Engineer: What is the target, and where does the binder sit?

Analyst: It is a response regulator transcription factor from a Chloroflexota bacterium, possibly just one domain of it. The site is a largely hydrophobic patch of helices and loops. All structures and binding outcomes here are computed predictions, with no affinity measurement to back them.

Engineer: The target sequence is: MVIVPRLFEGPLHAESPRALMVGQYPLVLAALARLVSGPPLNMTVELSTRSDEAIQRVTDEGHELLFCDLRSPPMTGVELATRLTLSSSPTRVVLLADEEDAPLLVAALDCGAAGFFTREASANEFVEGVQAVIAGHCAIGRSLVRLALGRLAGHQPAGGGLYERLSVAERGIFALVGEAQSTREIAAARGISPKTVRNHLGSIYRKLEVRNRSEAIKWSIRMGHQSQAMGPFPISPQAGGG

The starting design, a 77-residue minibinder, is: SMKERFIKIVGDFLKENREEIKNENGKIDFKKLVKYVSENGDNISVLAYLIRFLFYFKGKEEKIDEYLDYAIKLLKQ

A model of the two together, with the target as the first chain:
Amino acid sequence: MVIVPRLFEGPLHAESPRALMVGQYPLVLAALARLVSGPPLNMTVELSTRSDEAIQRVTDEGHELLFCDLRSPPMTGVELATRLTLSSSPTRVVLLADEEDAPLLVAALDCGAAGFFTREASANEFVEGVQAVIAGHCAIGRSLVRLALGRLAGHQPAGGGLYERLSVAERGIFALVGEAQSTREIAAARGISPKTVRNHLGSIYRKLEVRNRSEAIKWSIRMGHQSQAMGPFPISPQAGGG
Amino acid sequence: SMKERFIKIVGDFLKENREEIKNENGKIDFKKLVKYVSENGDNISVLAYLIRFLFYFKGKEEKIDEYLDYAIKLLKQ
């Protein structure tokens, strides 16, 4: 079986591609929109601070690109990219995050997004990356590349060994928490009950010395846990789900 | 198609650089591949393809040669 990351068709045919930009902070969105609306990209950009409407809007309005902050409640940018990919949407997703969230972007490189950047990228690097996405390629910011290669080489996460205290089952569940999946989504992906997921989460929180889901997500982001979840206990949705 | 472009880019890279990334059995060595990509990855579009490929195969490293063989067969049509 051929395993290929999801890629998009060749160059976009529109001279001024239309984009939706989703993020929490209107001033930050406006600055990014100005950058991509000018030469050489000349995009037409619409803004939103609500990630829950983004899928329907790009479906209804046919945006060629979706720029999405990783942190765009109520959904993450990774969840948006994943859902658009699963629905075979032609919309190309470019994910943006603060540098402190770079490990989460690296952990989600297989989510189907076409572009991955931190906000520390230079304007030139970002514009070149978006040009590559418009041309039908994928683009990963240089700081994310260095982090990704370090994780592939087995770079040890800052965690003082706490992650190693997790069982294989717990690591699989923890990876999904880092992808902001709900308890129900985790249960379906793992073929177990929501009660069992909650029991695993309680054990995970104790072992990682975090107090709640929000702290666990922050811990997961800092540590890049998803890149280490490719061990012998992969996520296996149970057929028949019931 | 873009799927064929991905297969060609990664496949050609692996073929052209096999001597640098193979182990003593002639199979692709994942750690050598990661090292080689880190040291030689100046082309951002090629690097993005290789990073996504590497992340997919982390934990499945023994299957890389199988996928390359399939990719070569598919590209010959």

How do they meet?

Analyst: Mainly through the binder's third helix, where A48, I51 and F55 cover target residues including C138, I140, L149 and L152. Its first helix lies along the target's N-terminal stretch, and its second reaches target L149, L152 and A153.

Engineer: The first variant combines M2E, F6Y and F55L. Binder M2 rests on target L7 through G10 and G136, F6 on target V4, P5 and L7, and F55 on target V106, L109, A148 and L152. What happens?

Analyst: It is a poorer predicted binder, with no reliable placement on the target. Adding a charge and a hydroxyl while shrinking an aromatic side chain may weaken hydrophobic packing, but the three effects cannot be separated.

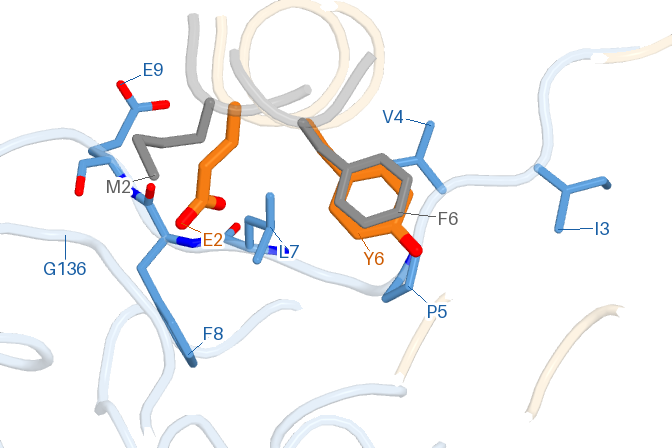
M2E and F6Y overlaid on the earlier pose near target V4, P5, L7 and F8, with old side chains gray, new ones orange and target residues blue. Throughout, dashed lines are the polar contacts of just the one model drawn; the text counts only contacts that most of the models share.

Engineer: What about F30V? That phenylalanine, in the binder's second helix, leans on target L152.

Analyst: Predicted affinity decreases sharply, and the binding arrangement becomes uncertain. Valine is shorter and less suited to helices, so it may lose the reach to that leucine or unsettle the binder's own packing.

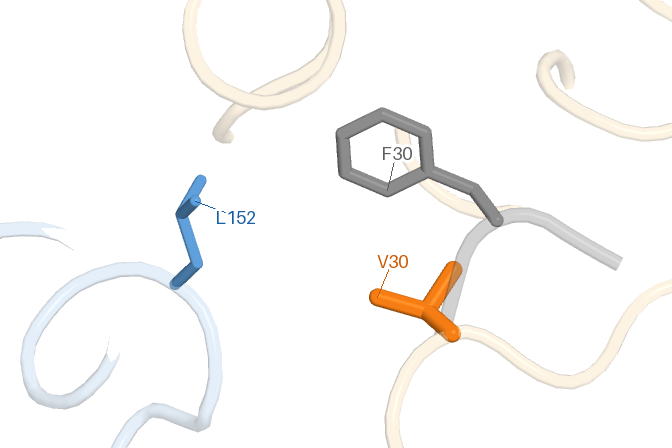
F30V beside target L152.

Engineer: And F55P, replacing the ring that lies among target V106, L109, A148 and L152?

Analyst: The calculation strongly disfavors it and finds no dependable pose. Proline removes a broad nonpolar surface and, lacking a backbone amide hydrogen, probably also distorts the main binding helix.

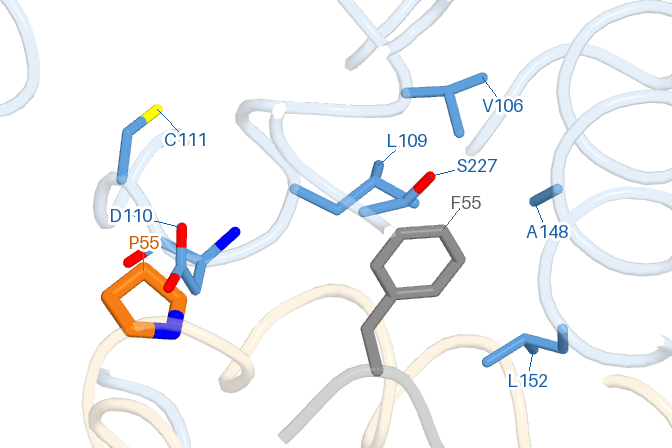
F55P overlaid on the earlier pose, with target V106, L109, A148 and L152.

Engineer: Next come I44Y, A48S and K58F together. Binder I44 grazes target I140, A48 sits against target C138 and I140, and K58, in the loop after the third helix, lies on target L152.

Analyst: Predicted binding is much weaker, and no convincing complex emerges. Serine may be too polar for that close nonpolar contact, or either new ring may crowd its surroundings. No single substitution can be blamed.

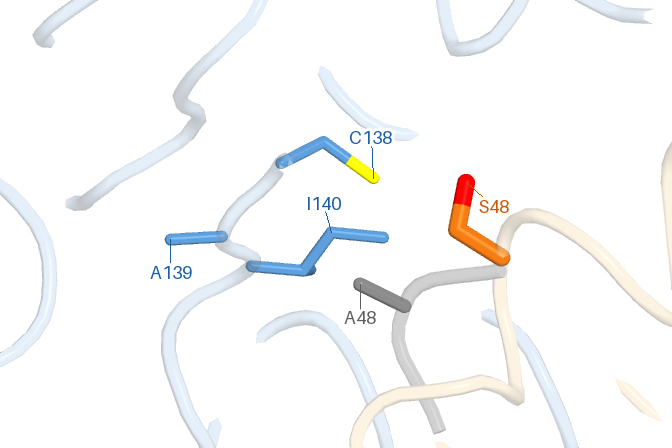
A48S overlaid on the earlier pose, facing target C138, A139 and I140.

Engineer: What does K58E do alone, at that same contact with target L152?

Analyst: It is predicted to diminish binding greatly, again leaving the placement unresolved. Lysine offers the leucine a long, flexible hydrocarbon stem, whereas glutamate is shorter and oppositely charged. Either difference could matter.

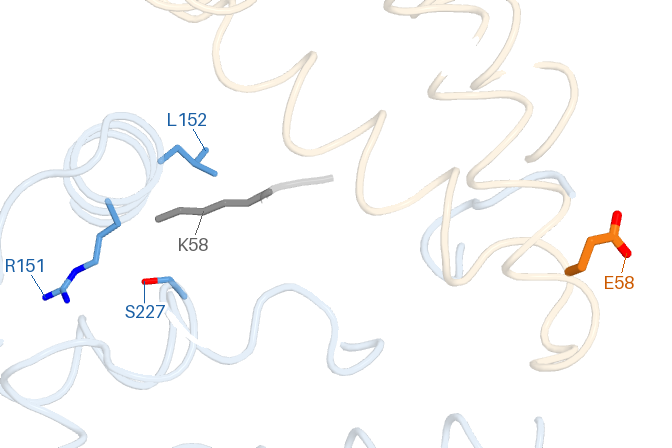
K58E overlaid on the earlier pose near target R151 and L152.

Engineer: In the binder's fourth helix, Y67 only brushes target I3. How does Y67L fare?

Analyst: Predicted affinity decreases, and the pose cannot be trusted. So faint a contact hardly explains that; perhaps the tyrosine supports the binder's own fold.

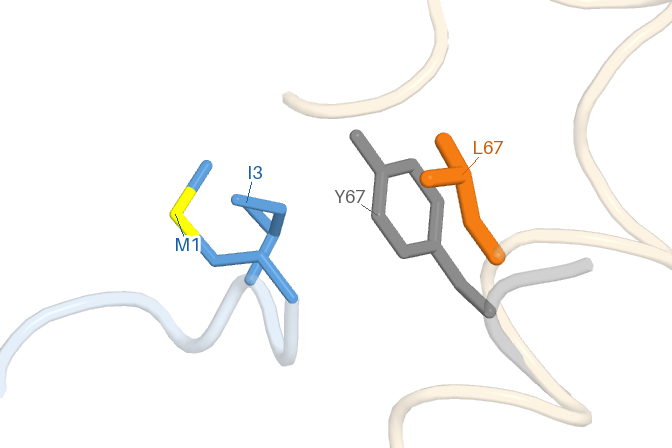
Y67L overlaid on the earlier pose near target M1 and I3.

Engineer: Now I44M, where the binder's isoleucine just reaches target I140.

Analyst: This is a better predicted binder and becomes the baseline. The pose shifts, and M44 nestles against target F117, E128, G129 and A139. Binder S45 also gains contact with target H137, and I51 with target A148. Methionine's flexible, unbranched chain probably enters a recess that branched isoleucine cannot, and that a rigid tyrosine might not fit.

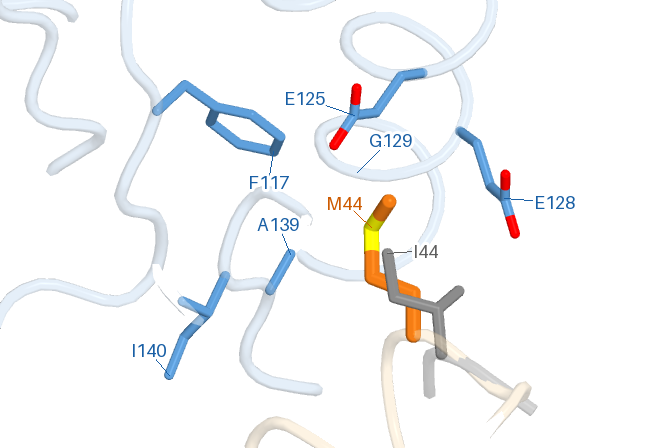
I44M among target F117, E128, G129, A139 and I140.

Engineer: On that baseline, consider R5Y, F30Y and L47Y. Binder R5 hydrogen-bonds to the backbone of target G136, F30 now only skims target L152, and L47 rests on target V145.

Analyst: The calculation disfavors the combination. Y5 has no lasting contact with the target, while Y30 and Y47 merely keep their predecessors' partners. Losing arginine's hydrogen bond is a plausible cost, though it is not tested separately.

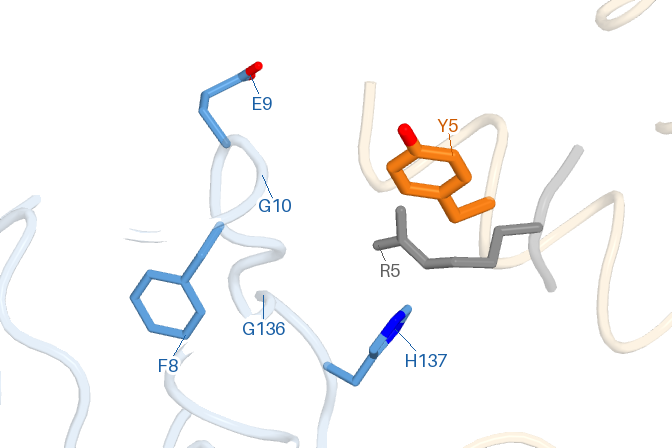
R5Y near target F8, E9, G136 and H137.

Engineer: Y56F removes a hydroxyl from a third-helix residue that has marginal contact with target I3. What is the result?

Analyst: Predicted binding is weaker, even though F56 now lies against target F233. The contacts leave this unexplained, but they show that a new aromatic pairing need not help.

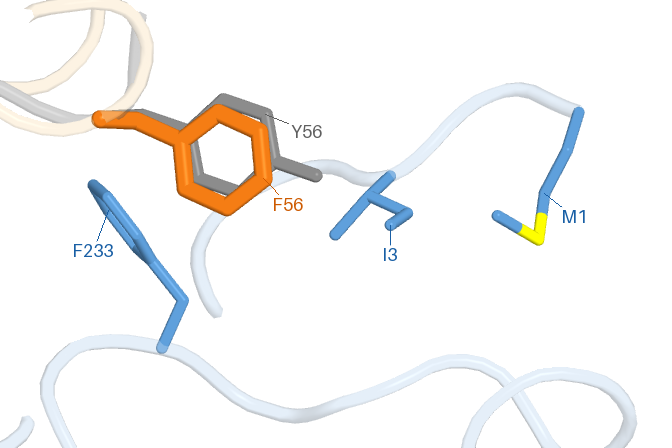
Y56F with target M1, I3 and F233.

Engineer: How about R52E? In the baseline, this binder arginine touches target P5 and hydrogen-bonds to the backbone of target L109 and A113.

Analyst: Predicted affinity falls steeply, with no credible docking. Arginine donates hydrogen bonds to backbone carbonyl oxygens. Glutamate is shorter and ordinarily only accepts them, so it probably cannot supply that anchor.

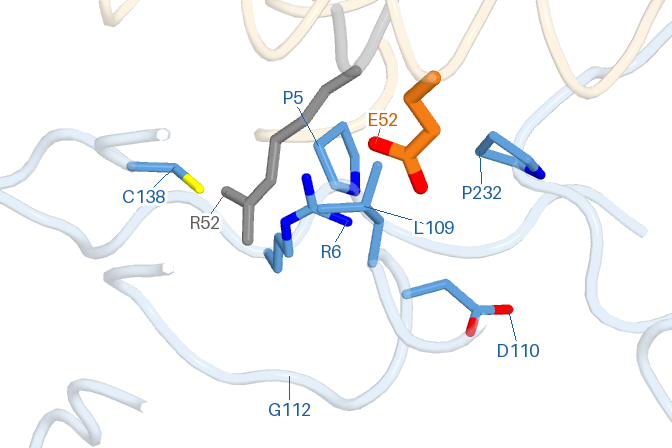
R52E near target P5, R6, L109 and D110.

Engineer: Then Y67T, with the binder's tyrosine now glancing off target V2?

Analyst: That is a poorer predicted binder, although T67 meets target F233 and I235. Since leucine is also disfavored here, the large ring may have a structural role that neither smaller residue fills.

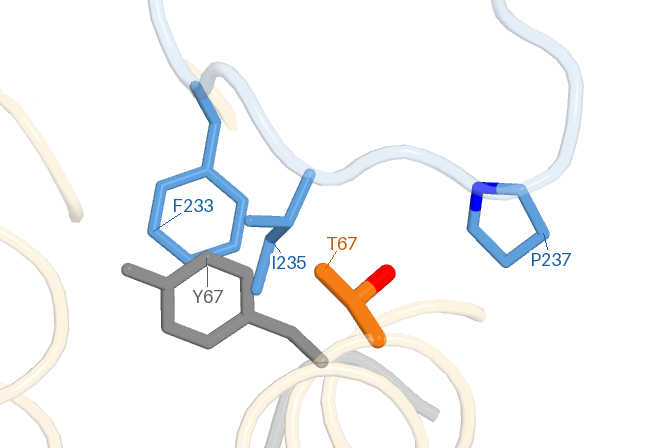
Y67T near target F233, I235 and P237, with the old binder overlaid on the new pose.

Engineer: Take F6H, D12W and S45I together. Binder F6 contacts target V4 and P5, D12 in the first helix has no regular partner, and S45 touches target H137.

Analyst: Predicted affinity increases, so all three carry forward. In a shifted pose, H6 has no stable contact, W12 covers target V2 through P5, and I45 reaches target A132 as well as H137. Binder I9 meets target V4, F30 settles on target L152, and M44 forms a backbone hydrogen bond with target I140. Binder M2, V37 and M44 lose contact with target L7, L149 and A139, respectively. Added nonpolar surface at positions 12 and 45 may outweigh those losses, but the credit belongs to the set.

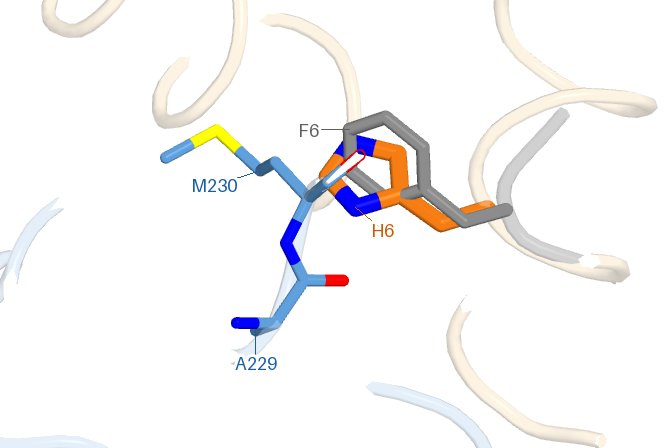
F6H near target A229 and M230, with the old binder overlaid on the new pose.

Engineer: What about L54M, another third-helix residue lying on target L152?

Analyst: Predicted binding is far weaker. M54 still touches that leucine, and binder I51 picks up target A148. However, binder F30 leaves target L152, and M44 loses both its packing and its backbone hydrogen bond with target I140. Leucine's branched shape may hold the neighboring contacts in register better than flexible methionine does.

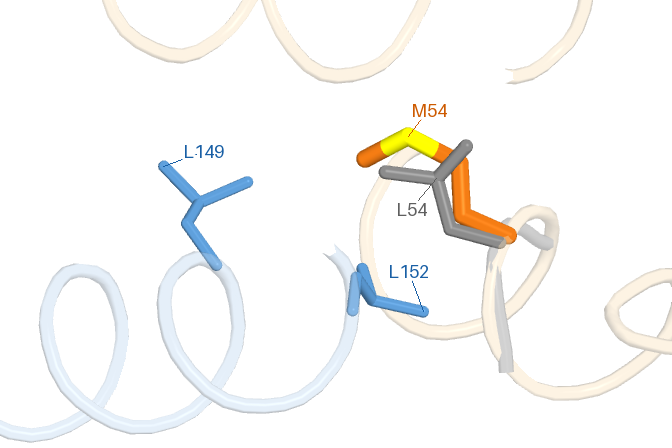
L54M beside target L149 and L152, with the old binder overlaid on the new pose.

Engineer: G41V sits in the loop before the binder's third helix, where the glycine makes no consistent target contact. Does it matter?

Analyst: It is predicted to boost binding and joins the baseline. V41 also stays off the target, but the pose moves. Binder D42 forms a salt bridge with target R142, F30 meets target H155, and V34 meets target A153. Binder I9 leaves target V4, and M44 gives up its packing and hydrogen bond with target I140, so those are apparently dispensable. Valine may restrict the loop and position its neighbors more favorably.

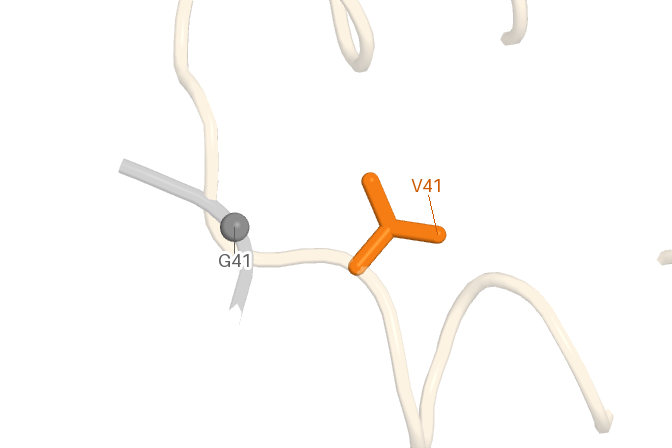
G41V, with no target residue near enough to be drawn.

Engineer: Now three binder loop substitutions: N25V, D42A and G59A. N25 has no settled contact, D42 pairs with target R142, and G59 lightly touches target H155.

Analyst: The variant is heavily disfavored by the calculation. None of the new residues holds a contact, and the salt bridge disappears. As the pose shifts, binder R5 gains target F8 and W12 regains target I3 and P5. Meanwhile binder F30, Y49 and I51 lose their links to target H155, H137 and I140, respectively. The missing charge pair is a reasonable suspect, but the other substitutions may contribute.

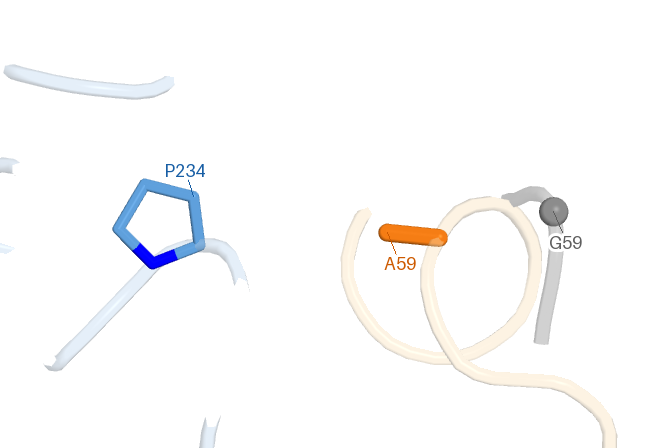
G59A near target P234, with the old binder overlaid on the new pose.

Engineer: What of K3F, in the binder's first helix, where lysine is at the edge of contact with target L7?

Analyst: Predicted affinity decreases. F3 finds no steady partner, and target H155 loses its packing with binder F30 and K58 and its hydrogen bond with binder E61. The ring seems to add nothing locally; why distant contacts suffer is unclear.

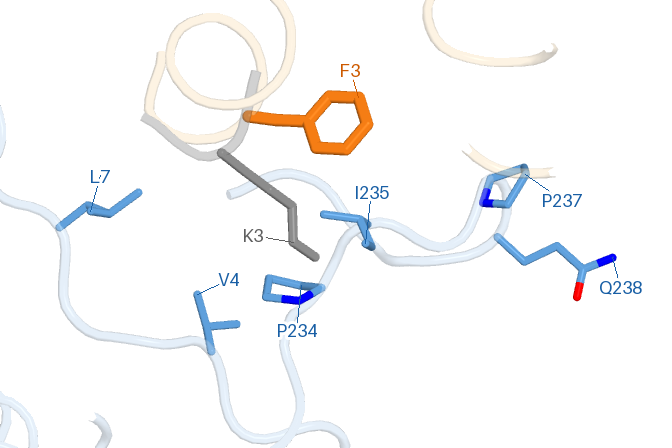
K3F near target V4, L7, P234 and I235.

Engineer: And G59Y, at the binder glycine that brushes target H155?

Analyst: Predicted binding is essentially unchanged, so the baseline stays. The pose shifts and Y59 rests on target H225, while binder R5, K8 and I9 gain target G136, F8 and P5, respectively. Binder F30 and E61 both lose target H155, so gains and losses may cancel.

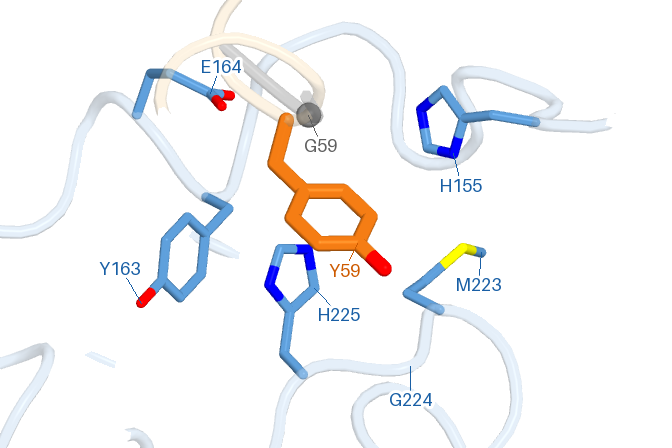
G59Y near target H155, Y163 and H225, with the old binder overlaid on the new pose.

Engineer: How does K27M fare? That binder loop lysine has no persistent target contact.

Analyst: Predicted affinity stays about level, and the substitution is not kept. With another shift in pose, M27 touches target R171 and binder E62 touches target Y163, but binder R5 loses its hydrogen bond to the backbone of target G136. This looks like an even exchange.

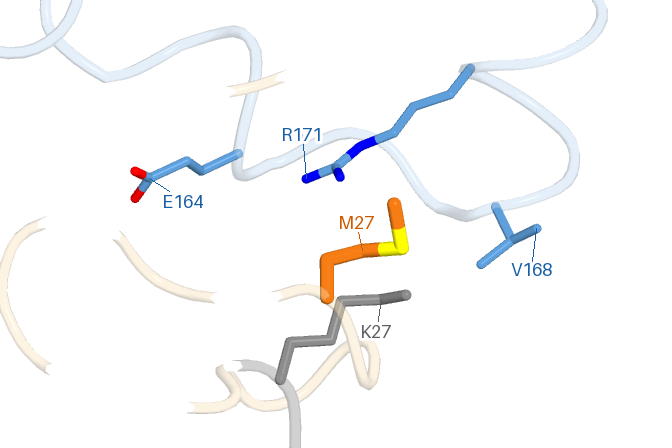
K27M near target E164, V168 and R171.

Engineer: Which design is best overall?

Analyst: The one carrying F6H, D12W, G41V, I44M and S45I. It is a far better predicted binder than the start, and its interface is modelled with confidence.

Its sequence is: SMKERHIKIVGWFLKENREEIKNENGKIDFKKLVKYVSENVDNMIVLAYLIRFLFYFKGKEEKIDEYLDYAIKLLKQ

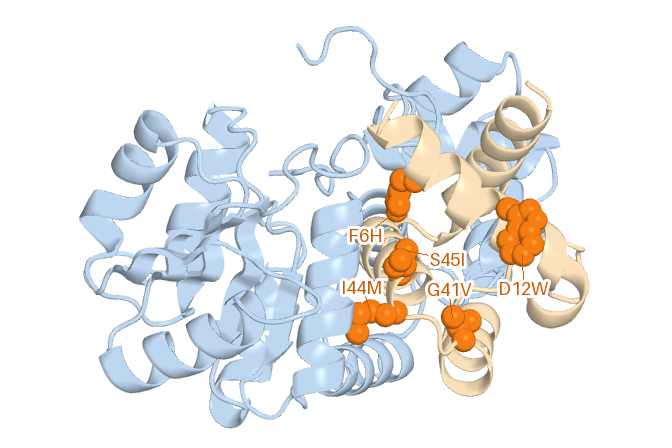
The final complex, with the target pale blue, the binder pale orange and side chains that differ from the start as orange spheres.

Engineer: So what does this target want from a binder?

Analyst: The predictions favor a mostly nonpolar face on the binder's third helix. That means flexible M44 against target E128, G129 and A139, small A48 against target C138 through I140, branched L54 on target L152, and aromatic F55 among target V106, L109, A148 and L152. Aliphatic I45, L47 and I51 complete the face, though none is tested alone.

Around it, the favored design has polar anchors: binder R52 donates a hydrogen bond to the backbone of target A113, R5 to that of target F8 and G136, and D42 pairs with target R142. Binder Y49 and E61 hydrogen-bond to target H137 and H155, respectively. The calculation also prefers valine to glycine at binder position 41, and keeps the aromatic F30, Y56 and Y67.

The predictions argue against glutamate at binder positions 52 and 58, proline at 55, methionine at 54 and smaller side chains at 30 or 67. Extra hydrophobic groups at the margins, as at binder positions 3, 27 and 59, bring no predicted gain.